Mutating a minibinder against a SWIM zinc finger

The target is a SWIM zinc finger from Bacillota.

Target sequence: MGIVDISSHKSVWRGLEYYKQNKVVSYKENKDGTYEGIVEGSGNENYRVHLDMAHPRKSTCNCPMADGRMVICKHIVAVSFCVDESEAERFKNEKTRYSSEEDERRSKKYDKYIRYARSLPKSALCEAYAEIMVELDELKLKSK

Starting binder sequence: NKFNFSKEEEEEVEEMFAENLVQLMLAKDDLLENMSDEDVLERVDDILDYGKATYKFMLEFYQ

Here is the predicted structure of the unmutated complex.
């Protein structure tokens, strides 16, 4: 499971836009195989990314959204596309690409679900989130 | 509970929470459709772990 598999759909696409716009100012590989990156933010600030491709949830960014918490923001995603250009190439081609009936169905399902999620009052969103996490835990137990 | 986010940052965070719910909903669908598929189970585990980690943030944000 890579960075793009655990990040939100919006963060993946915004990260791709940052990558395409050359917002990743620089990046380098560390001795342990992790990466450091500098990403230009929207407010004339640069953010510092620590990217761990082997343990994606250990990745960090000091932007307001991700600083001090386990959040895979668009800046982390953008650096990951610099490191793994084949993933960037795959996502660039998806716009022209209901390559299968399954891909089209999944995209339409996403659109339906995101409209639903955006429509929820704050308390209902929190309840729906908790409910589905419990359901997933239960379904996982049945799968074992 | 005050994160001192700009209005734009608050909107980005709110959208992230909505998208996280969608990812959990899609993970549920994938699991129900492919309950014995080990690759699906692993992907669902990763999505669920990320969702659990950000749930604490969401509760604080909307508190």
């Amino acid at each position: 499971m890579g960075i793009v598999d655990i990040s939100s759909h919006k963060s993946v696409w915004r990260g791709l836009e940052y990558y395409k716009q050359n917002k990743v100012v620089s990046y380098k590989e560390n001795k342990d195989g992790t990466y450091e990156g500098i990403v230009e933010g929207s407010g004339n600030e640069n953010y510092r990314v620590h990217l761990d491709m082997a343990h994606p949830r250990k990745s960090t960014c000091n932007c307001p959204m991700a600083d001090g918490r386990m959040v895979i923001c668009k800046h982390i995603v953008a650096v990951s596309f610099c490191v793994d250009e084949s993933e960037a190439e795959r996502f660039k081609n998806e716009k022209t690409r209901y390559s299968s009936e399954e891909d089209e169905r999944r995209s339409k399902k996403y659109d339906k679900y995101i409209r639903y999620a955006r429509s929820l009052p704050k308390s209902a969103l929190c309840e729906a989130y908790a409910e589905i996490m419990v359901e997933l835990d239960e379904l996982k137990l049945k799968s074992k | 509970n005050k994160f001192n986010f700009s209005k734009e940052e608050e909107e980005e965070v709110e959208e992230m929470f909505a998208e996280n719910l969608v990812q959990l909903m899609l993970a549920k669908d994938d699991l129900l459709e492919n309950m014995s598929d080990e690759d699906v189970l692993e992907r669902v585990d990763d999505i669920l772990d990320y969702g659990k980690a950000t749930y604490k943030f969401m509760l604080e944000f909307y508190q």

All structures and outcomes here are predictions from a structural model, plausible but not confirmed by measurement.

The first candidate is L24I/E42T. L24, on the binder's first helix, nestles among target Y129, I132, M133 and L136, while E42, on the second helix, only grazes target M1. Predicted affinity is essentially unchanged, so the starting design remains the parent, the best design so far and the one being mutated. I24 keeps only target Y129 and I132, and T42 has no lasting partner. This hydrophobic patch apparently tolerates a reshaped aliphatic side chain.

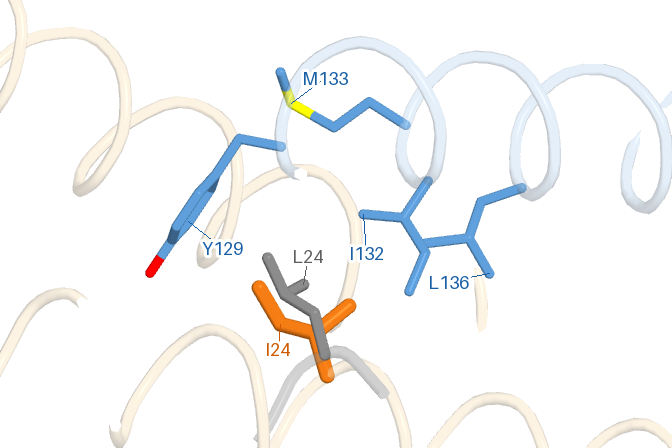
L24I beside target Y129, I132, M133 and L136, with the old side chain gray, the new one orange and target residues blue. Dashes in these pictures mark polar contacts in a single prediction; the text counts only contacts that most of the models share.

Next, A18P/L24E/E42M changes the same two positions and also A18, which rests against target A117. Predicted affinity falls sharply, and the parent stays. The model cannot place this binder reliably, so there are no new contacts to read. Proline may disrupt the first helix, and glutamate would bring a charge into a hydrophobic patch; either could be enough.

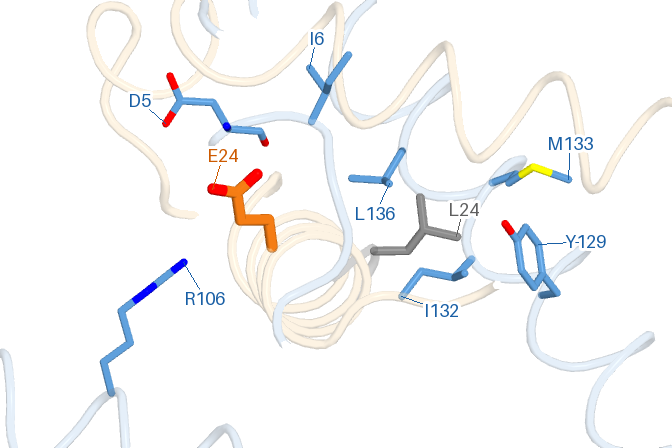
L24E laid onto the parent's pose, with target residues including Y129, I132, M133 and L136.

In A18H/L41I/D45E/Y55F, A18 is joined by three second-helix residues: L41 brushes target S143, D45 forms a salt bridge with target K140, and Y55 lies on target Y129, A130 and M133. Predicted affinity holds level, and nothing is carried forward. H18 extends to target R118 and L125, and F55 adds target C126, but E45 loses the salt bridge. Gains and losses may cancel.

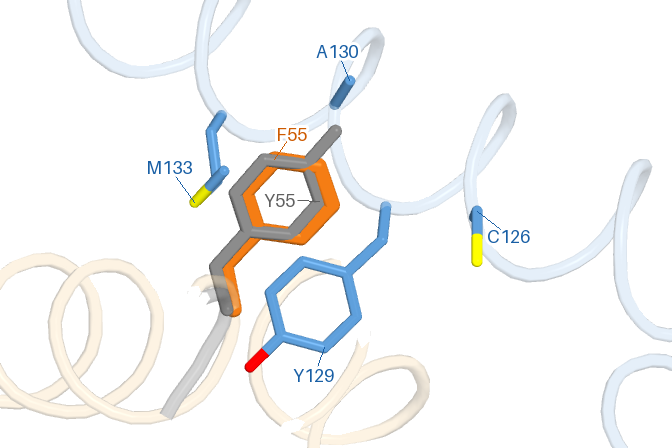
Y55F with target C126, Y129, A130 and M133.

D46E/Y55F pairs the same phenylalanine with a mutation of D46, which contacts target I6 and makes a salt bridge to target R57. Predicted affinity rises, and this becomes the parent. E46 trades those partners for a hydrogen bond to target H55, while binder F55 sits against target C126, Y129 and M133. That largely nonpolar surface seems to have no need of a hydroxyl, and the longer acid may fit better, but neither mutation is tested alone.

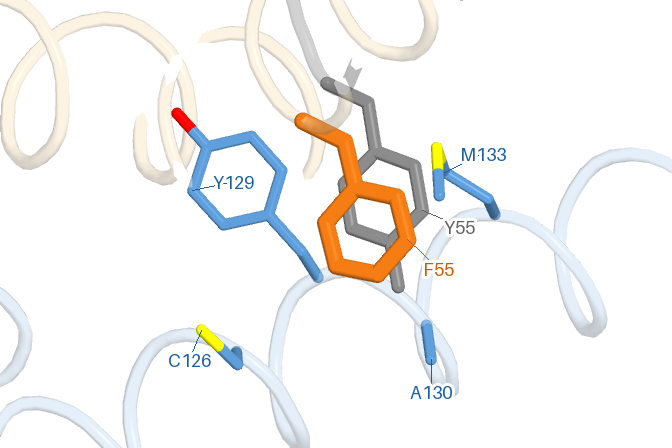
Y55F amid target C126, Y129, A130 and M133.

E12L/L59T replaces E12, which forms salt bridges with target R14 and K74 and a hydrogen bond with S11, and L59, which skims target C126. There is no real change in predicted affinity, and the parent stands. L12 lies along target K10 and R14, and T59 makes no steady contact. Packing against the aliphatic stems of those basic residues may compensate for the lost polar bonds.

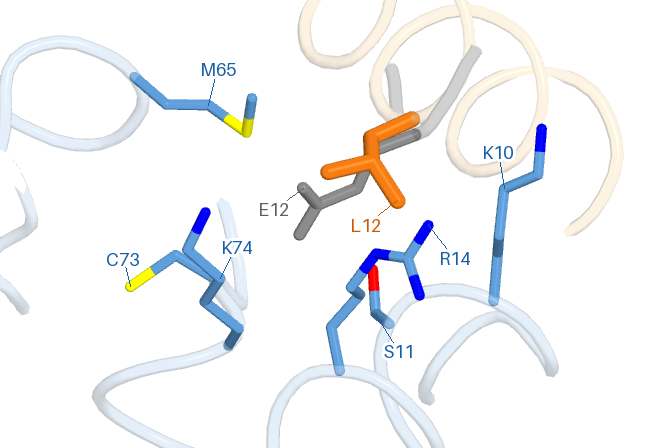
E12L near target K10, S11, R14, M65 and K74.

M35K/L41Y/I47L alters M35, in the loop between the helices and against target K142 and S143, along with L41 near target S143 and I47 against target R57. Predicted affinity falls, and the candidate is set aside. Y41 gains a hydrogen bond to target S143 and L47 keeps its neighbor, but K35 retains little contact. A lysine may be unwelcome beside the target's lysine-rich end, though the bulk of Y41 could also matter.

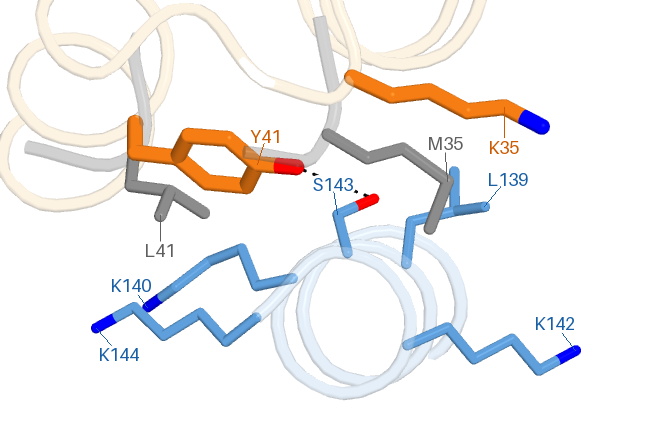
L41Y and M35K with target L139, K140, K142, S143 and K144.

In Q23E/L48Y, the original glutamine touches target I6 and hydrogen-bonds to R57, and the leucine meets target M133 and L136. The result is a fall in predicted affinity, so the parent is kept. E23 loses both partners and only approaches target Y110, whereas Y48 keeps the leucine's contacts and adds a hydrogen bond to target D137. Binder E19 also loses its bond to target Y110, which suggests that the trouble lies around position 23.

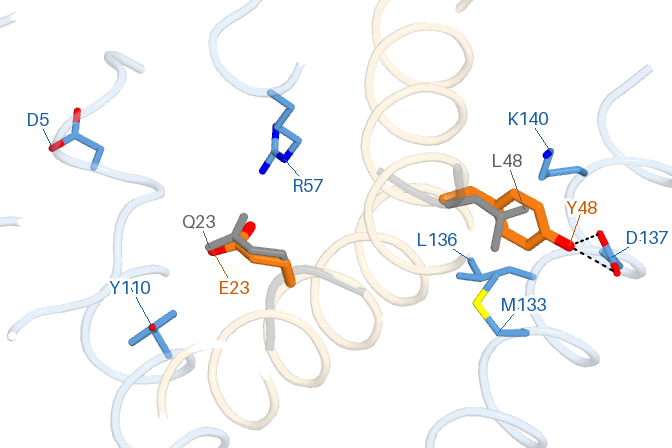
L48Y and Q23E with target R57, Y110, M133, L136 and D137.

E9V/L24Q changes E9, which leans on target M65, and L24, here against target Y129, I132 and L136. Predicted affinity drops steeply, and neither mutation is kept. No dependable binding arrangement emerges. Since isoleucine is tolerated at position 24 and the glutamate candidate fares as badly as this one, a polar group in the hydrophobic patch is the likelier cause.

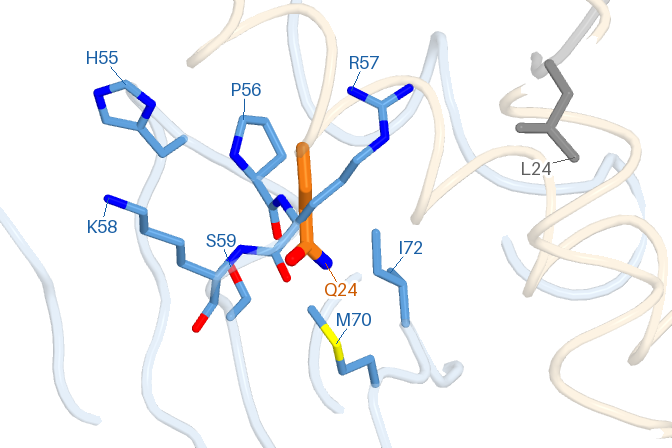
L24Q laid onto the parent's pose, with target residues including H55, P56, R57, M70 and I72.

E8K/E19M/L21V runs along the first helix. E8 contacts target R14; E19 lies by target I6, S7 and S8 and hydrogen-bonds to Y110; L21 fits among target A117, L125, A128 and Y129. A large fall in predicted affinity leaves the parent in place. K8 disengages, M19 loses the hydrogen bond, and V21 reaches only target L125 and Y129. Repulsion from target R14, the missing polar bond and an underfilled pocket could each contribute.

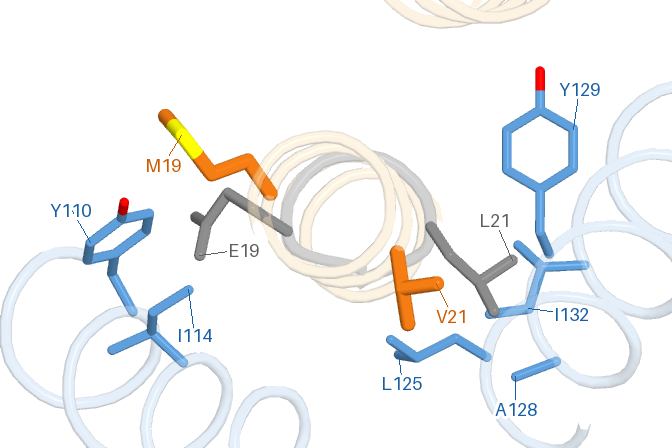
L21V and E19M, with the parent laid onto the new pose, near target Y110, I114, L125, A128 and Y129.

With E9L/L26W, the residues replaced are E9, on target M65, and L26, on target K109 and Y113. Predicted affinity hardly moves, and the parent is retained. L9 covers target P64 and M65, and W26 spreads over target R106, K109 and Y110, leaving Y113. Both sites seem permissive, and the tolerance of leucine at position 9 adds to the suspicion of L24Q in the earlier pair.

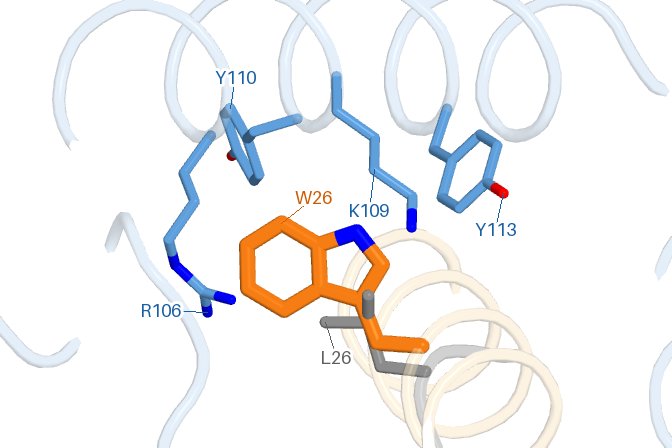
L26W with target R106, K109, Y110 and Y113.

E19K/N20T reverses the charge of E19, the partner of target S7, S8 and Y110, and replaces N20, which is only loosely near target I6 and Y129. Predicted affinity goes up, and both mutations pass into the new parent. K19 hydrogen-bonds to the backbone of target S7, and T20 settles against target Y129. Threonine's methyl group may suit that ring, and position 19 seems able to use either charge when it finds a hydrogen bond.

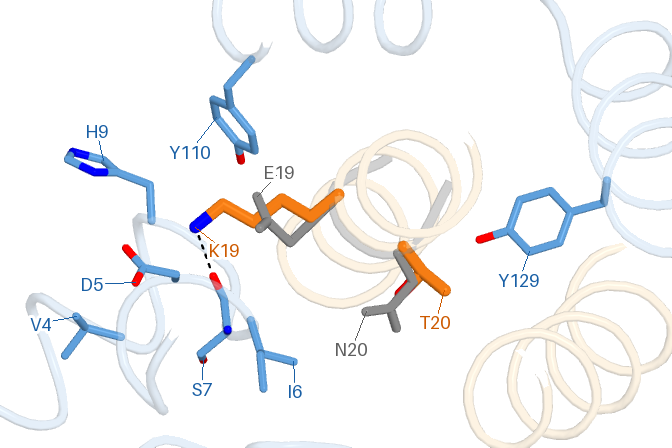
E19K and N20T with target I6, S7, H9, Y110 and Y129.

K19E/Q23K/M35P turns that lysine, bonded to target S7, back into glutamate, and replaces Q23, bonded to target R57, and M35, against target S143. This brings a rise in predicted affinity and a new parent. E19 now hydrogen-bonds to target Y110 and the backbone of H9 and K10, K23 lies on target I6, and P35 makes only glancing contact. Backbone amides are natural partners for a carboxylate, and proline may stiffen the loop, but the gain cannot be assigned to one mutation.

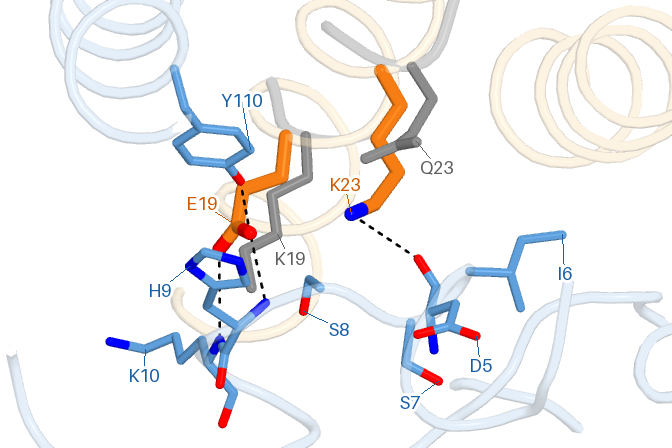
K19E and Q23K with target D5 through K10 and Y110.

V44A/A53D concerns two small second-helix residues, V44 against target K140 and A53 against target M70. Predicted affinity declines, and the pair is dropped. A44 no longer reaches the target, while D53 touches target R69 and hydrogen-bonds to the backbone of M70. That bond may not repay the lost valine packing and the cost of stripping water from an aspartate.

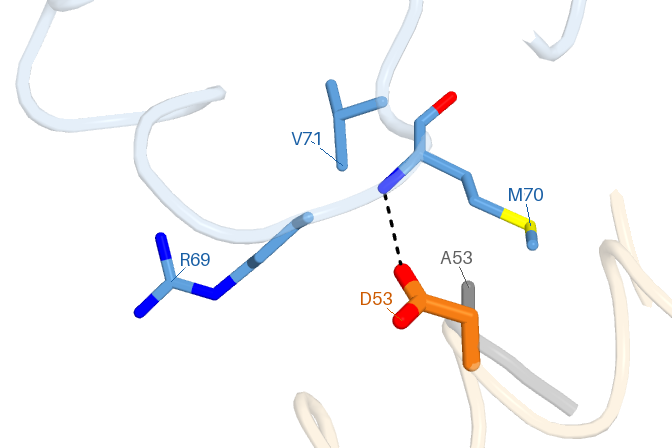
A53D with target R69, M70 and V71.

F17I/A18Y/Y50F/T54Y involves both helices. F17 has a backbone hydrogen bond to target Y129, T54 touches the same residue, and A18 sits loosely by target I114, A117 and R118. Y50 contacts target I6, R57, V71 and I72 and hydrogen-bonds to the I72 backbone. Predicted affinity rises, and all four are carried forward. I17 adds packing with target L125 and Y129, and Y18 covers target A117, R118 and L125. F50 lodges among target I6, P56, R57, M70 and I72, while Y54 takes over the bond to target I72. The likely benefit is a fuller interface with that backbone bond preserved, although the individual shares are unknown.

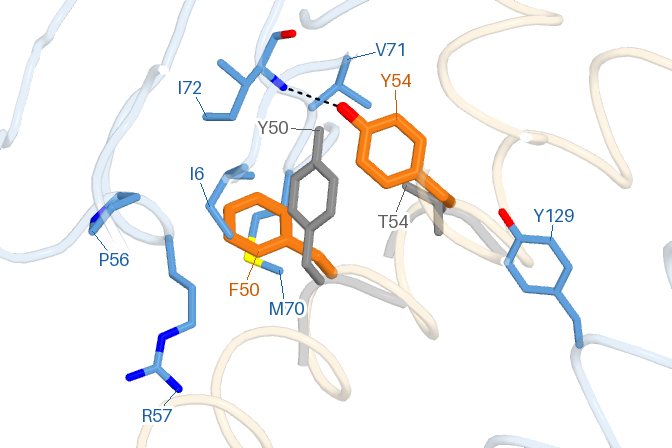
Y50F and T54Y with target I6, P56, R57, M70, V71, I72 and Y129.

In F5P/L26I/E46I, F5 starts on target P64 and M65, L26 on target K109 and Y113, and E46 on target P56 and R57, with a hydrogen bond to the M1 backbone. Predicted affinity stays about where it is, as does the parent. P5 lets go, but binder F3 moves onto target P64 and M65, perhaps covering the loss. I26 meets target Y110 and Y113, and I46 meets target M1 and R57, so an acid at position 46 looks dispensable.

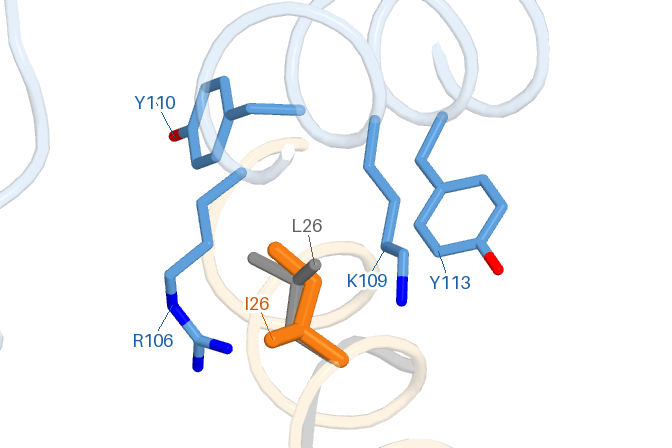
L26I with target R106, K109, Y110 and Y113.

L21K/L24F replaces two leucines that share target Y129. L21 also touches target A117 and A128, and L24 target I132, M133 and L136. Predicted affinity plunges, and the parent is unchanged. The model finds no convincing way to seat the binder. Lysine would probably bury a charge, and phenylalanine, though hydrophobic, may be too large for a site that takes leucine or isoleucine.

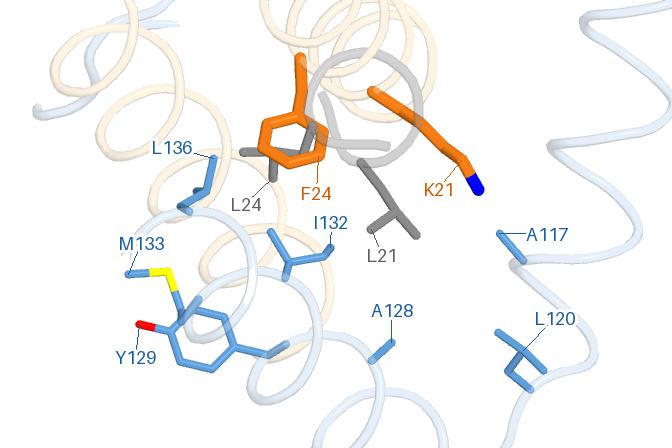
L24F and L21K with target A117, A128, Y129, I132, M133 and L136.

A27Y/L41R/R43Y/D45M changes A27 and L41, which lightly brush target L136 and S143 respectively, R43 on target M1, and D45, salt-bridged to target K140. The fall in predicted affinity is large, and none is adopted. Both tyrosines touch target M1, R41 hydrogen-bonds to target K140 and S143, and M45 contacts target K140 without a salt bridge. These contacts do not explain so large a loss, though removing an acid and adding a base near the target's terminal lysines may play a part.

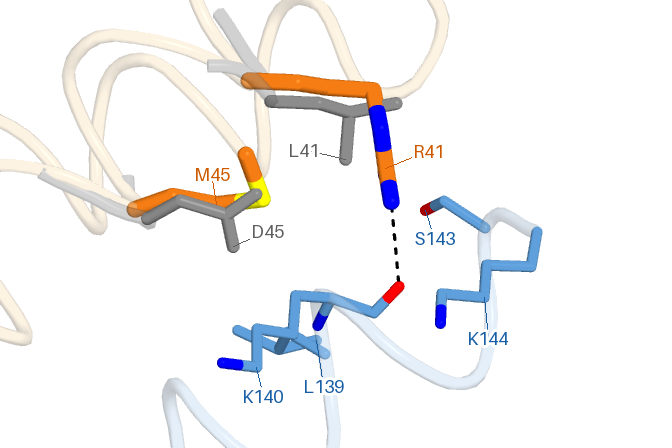
L41R and D45M with target L139, K140, S143 and K144.

E12K/L31W/R43K alters E12, paired with target R14 and K74, L31, against target L139 and K140, and R43, against target M1. Predicted affinity falls a long way, and the parent holds. The binder shifts on the target: K12 and K43 find no stable partners, W31 lies on target L139 and S143, and binder F3 and F5 lose their contacts. Since leucine is tolerated at position 12, repulsion from the basic patch is a better explanation than lost salt bridges alone, though the bulky tryptophan may contribute.

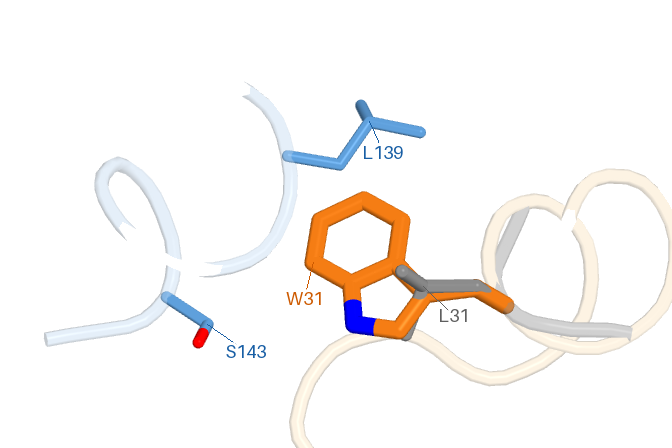
L31W, with the parent laid onto the new pose, beside target L139 and S143.

The best design overall is the parent produced by F17I/A18Y/Y50F/T54Y. Relative to the start it carries F17I/A18Y/N20T/Q23K/M35P/D46E/Y50F/T54Y/Y55F, and its predicted affinity is far higher, with a confidently modelled interface.

Final binder sequence: NKFNFSKEEEEEVEEMIYETLVKLMLAKDDLLENPSDEDVLERVDEILDFGKAYFKFMLEFYQ

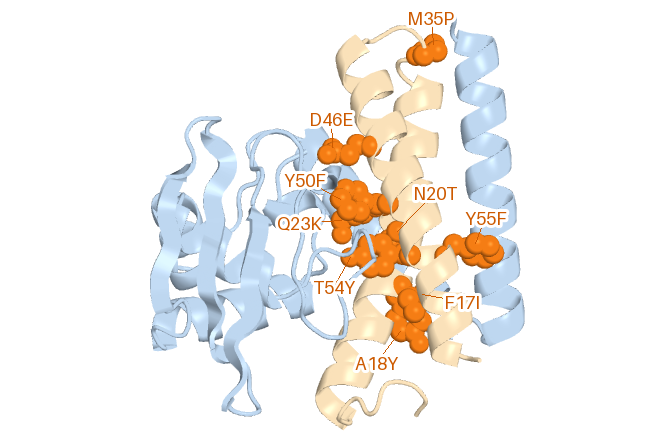
The final complex, with the target pale blue, the binder pale orange and side chains that differ from the start as orange spheres.

The predictions favor, above all, a hydrophobic face against the target helix that carries L125, Y129, I132, M133 and L136. Binder L21 and L24 form its center, supported by I17, Y18, T20, L48, F55 and M58, while V22, M25 and L26 surround target Y113. Leucine is favored at position 21, and leucine or isoleucine at 24. At a second patch, binder F50, Y54 and F57 lay aromatic rings along the target loop from M65 to I72, with a tyrosine hydroxyl well suited to bonding the target's I72 backbone.

Around these patches, the predictions favor a hydrogen-bonding side chain at binder position 19 for the target's S7 to K10 stretch, and acids at 12, 45 and 49 facing target R14 and K74, K140, and R57 respectively. Individual salt bridges can be spared, and binder positions 5, 9, 26 and 46 accept quite different side chains. The changes to avoid, all inferred from combined mutations, are polar, charged or poorly sized residues at 21 and 24, proline within the first helix, acids at 23 and 53, and new positive charges facing the target's basic patches.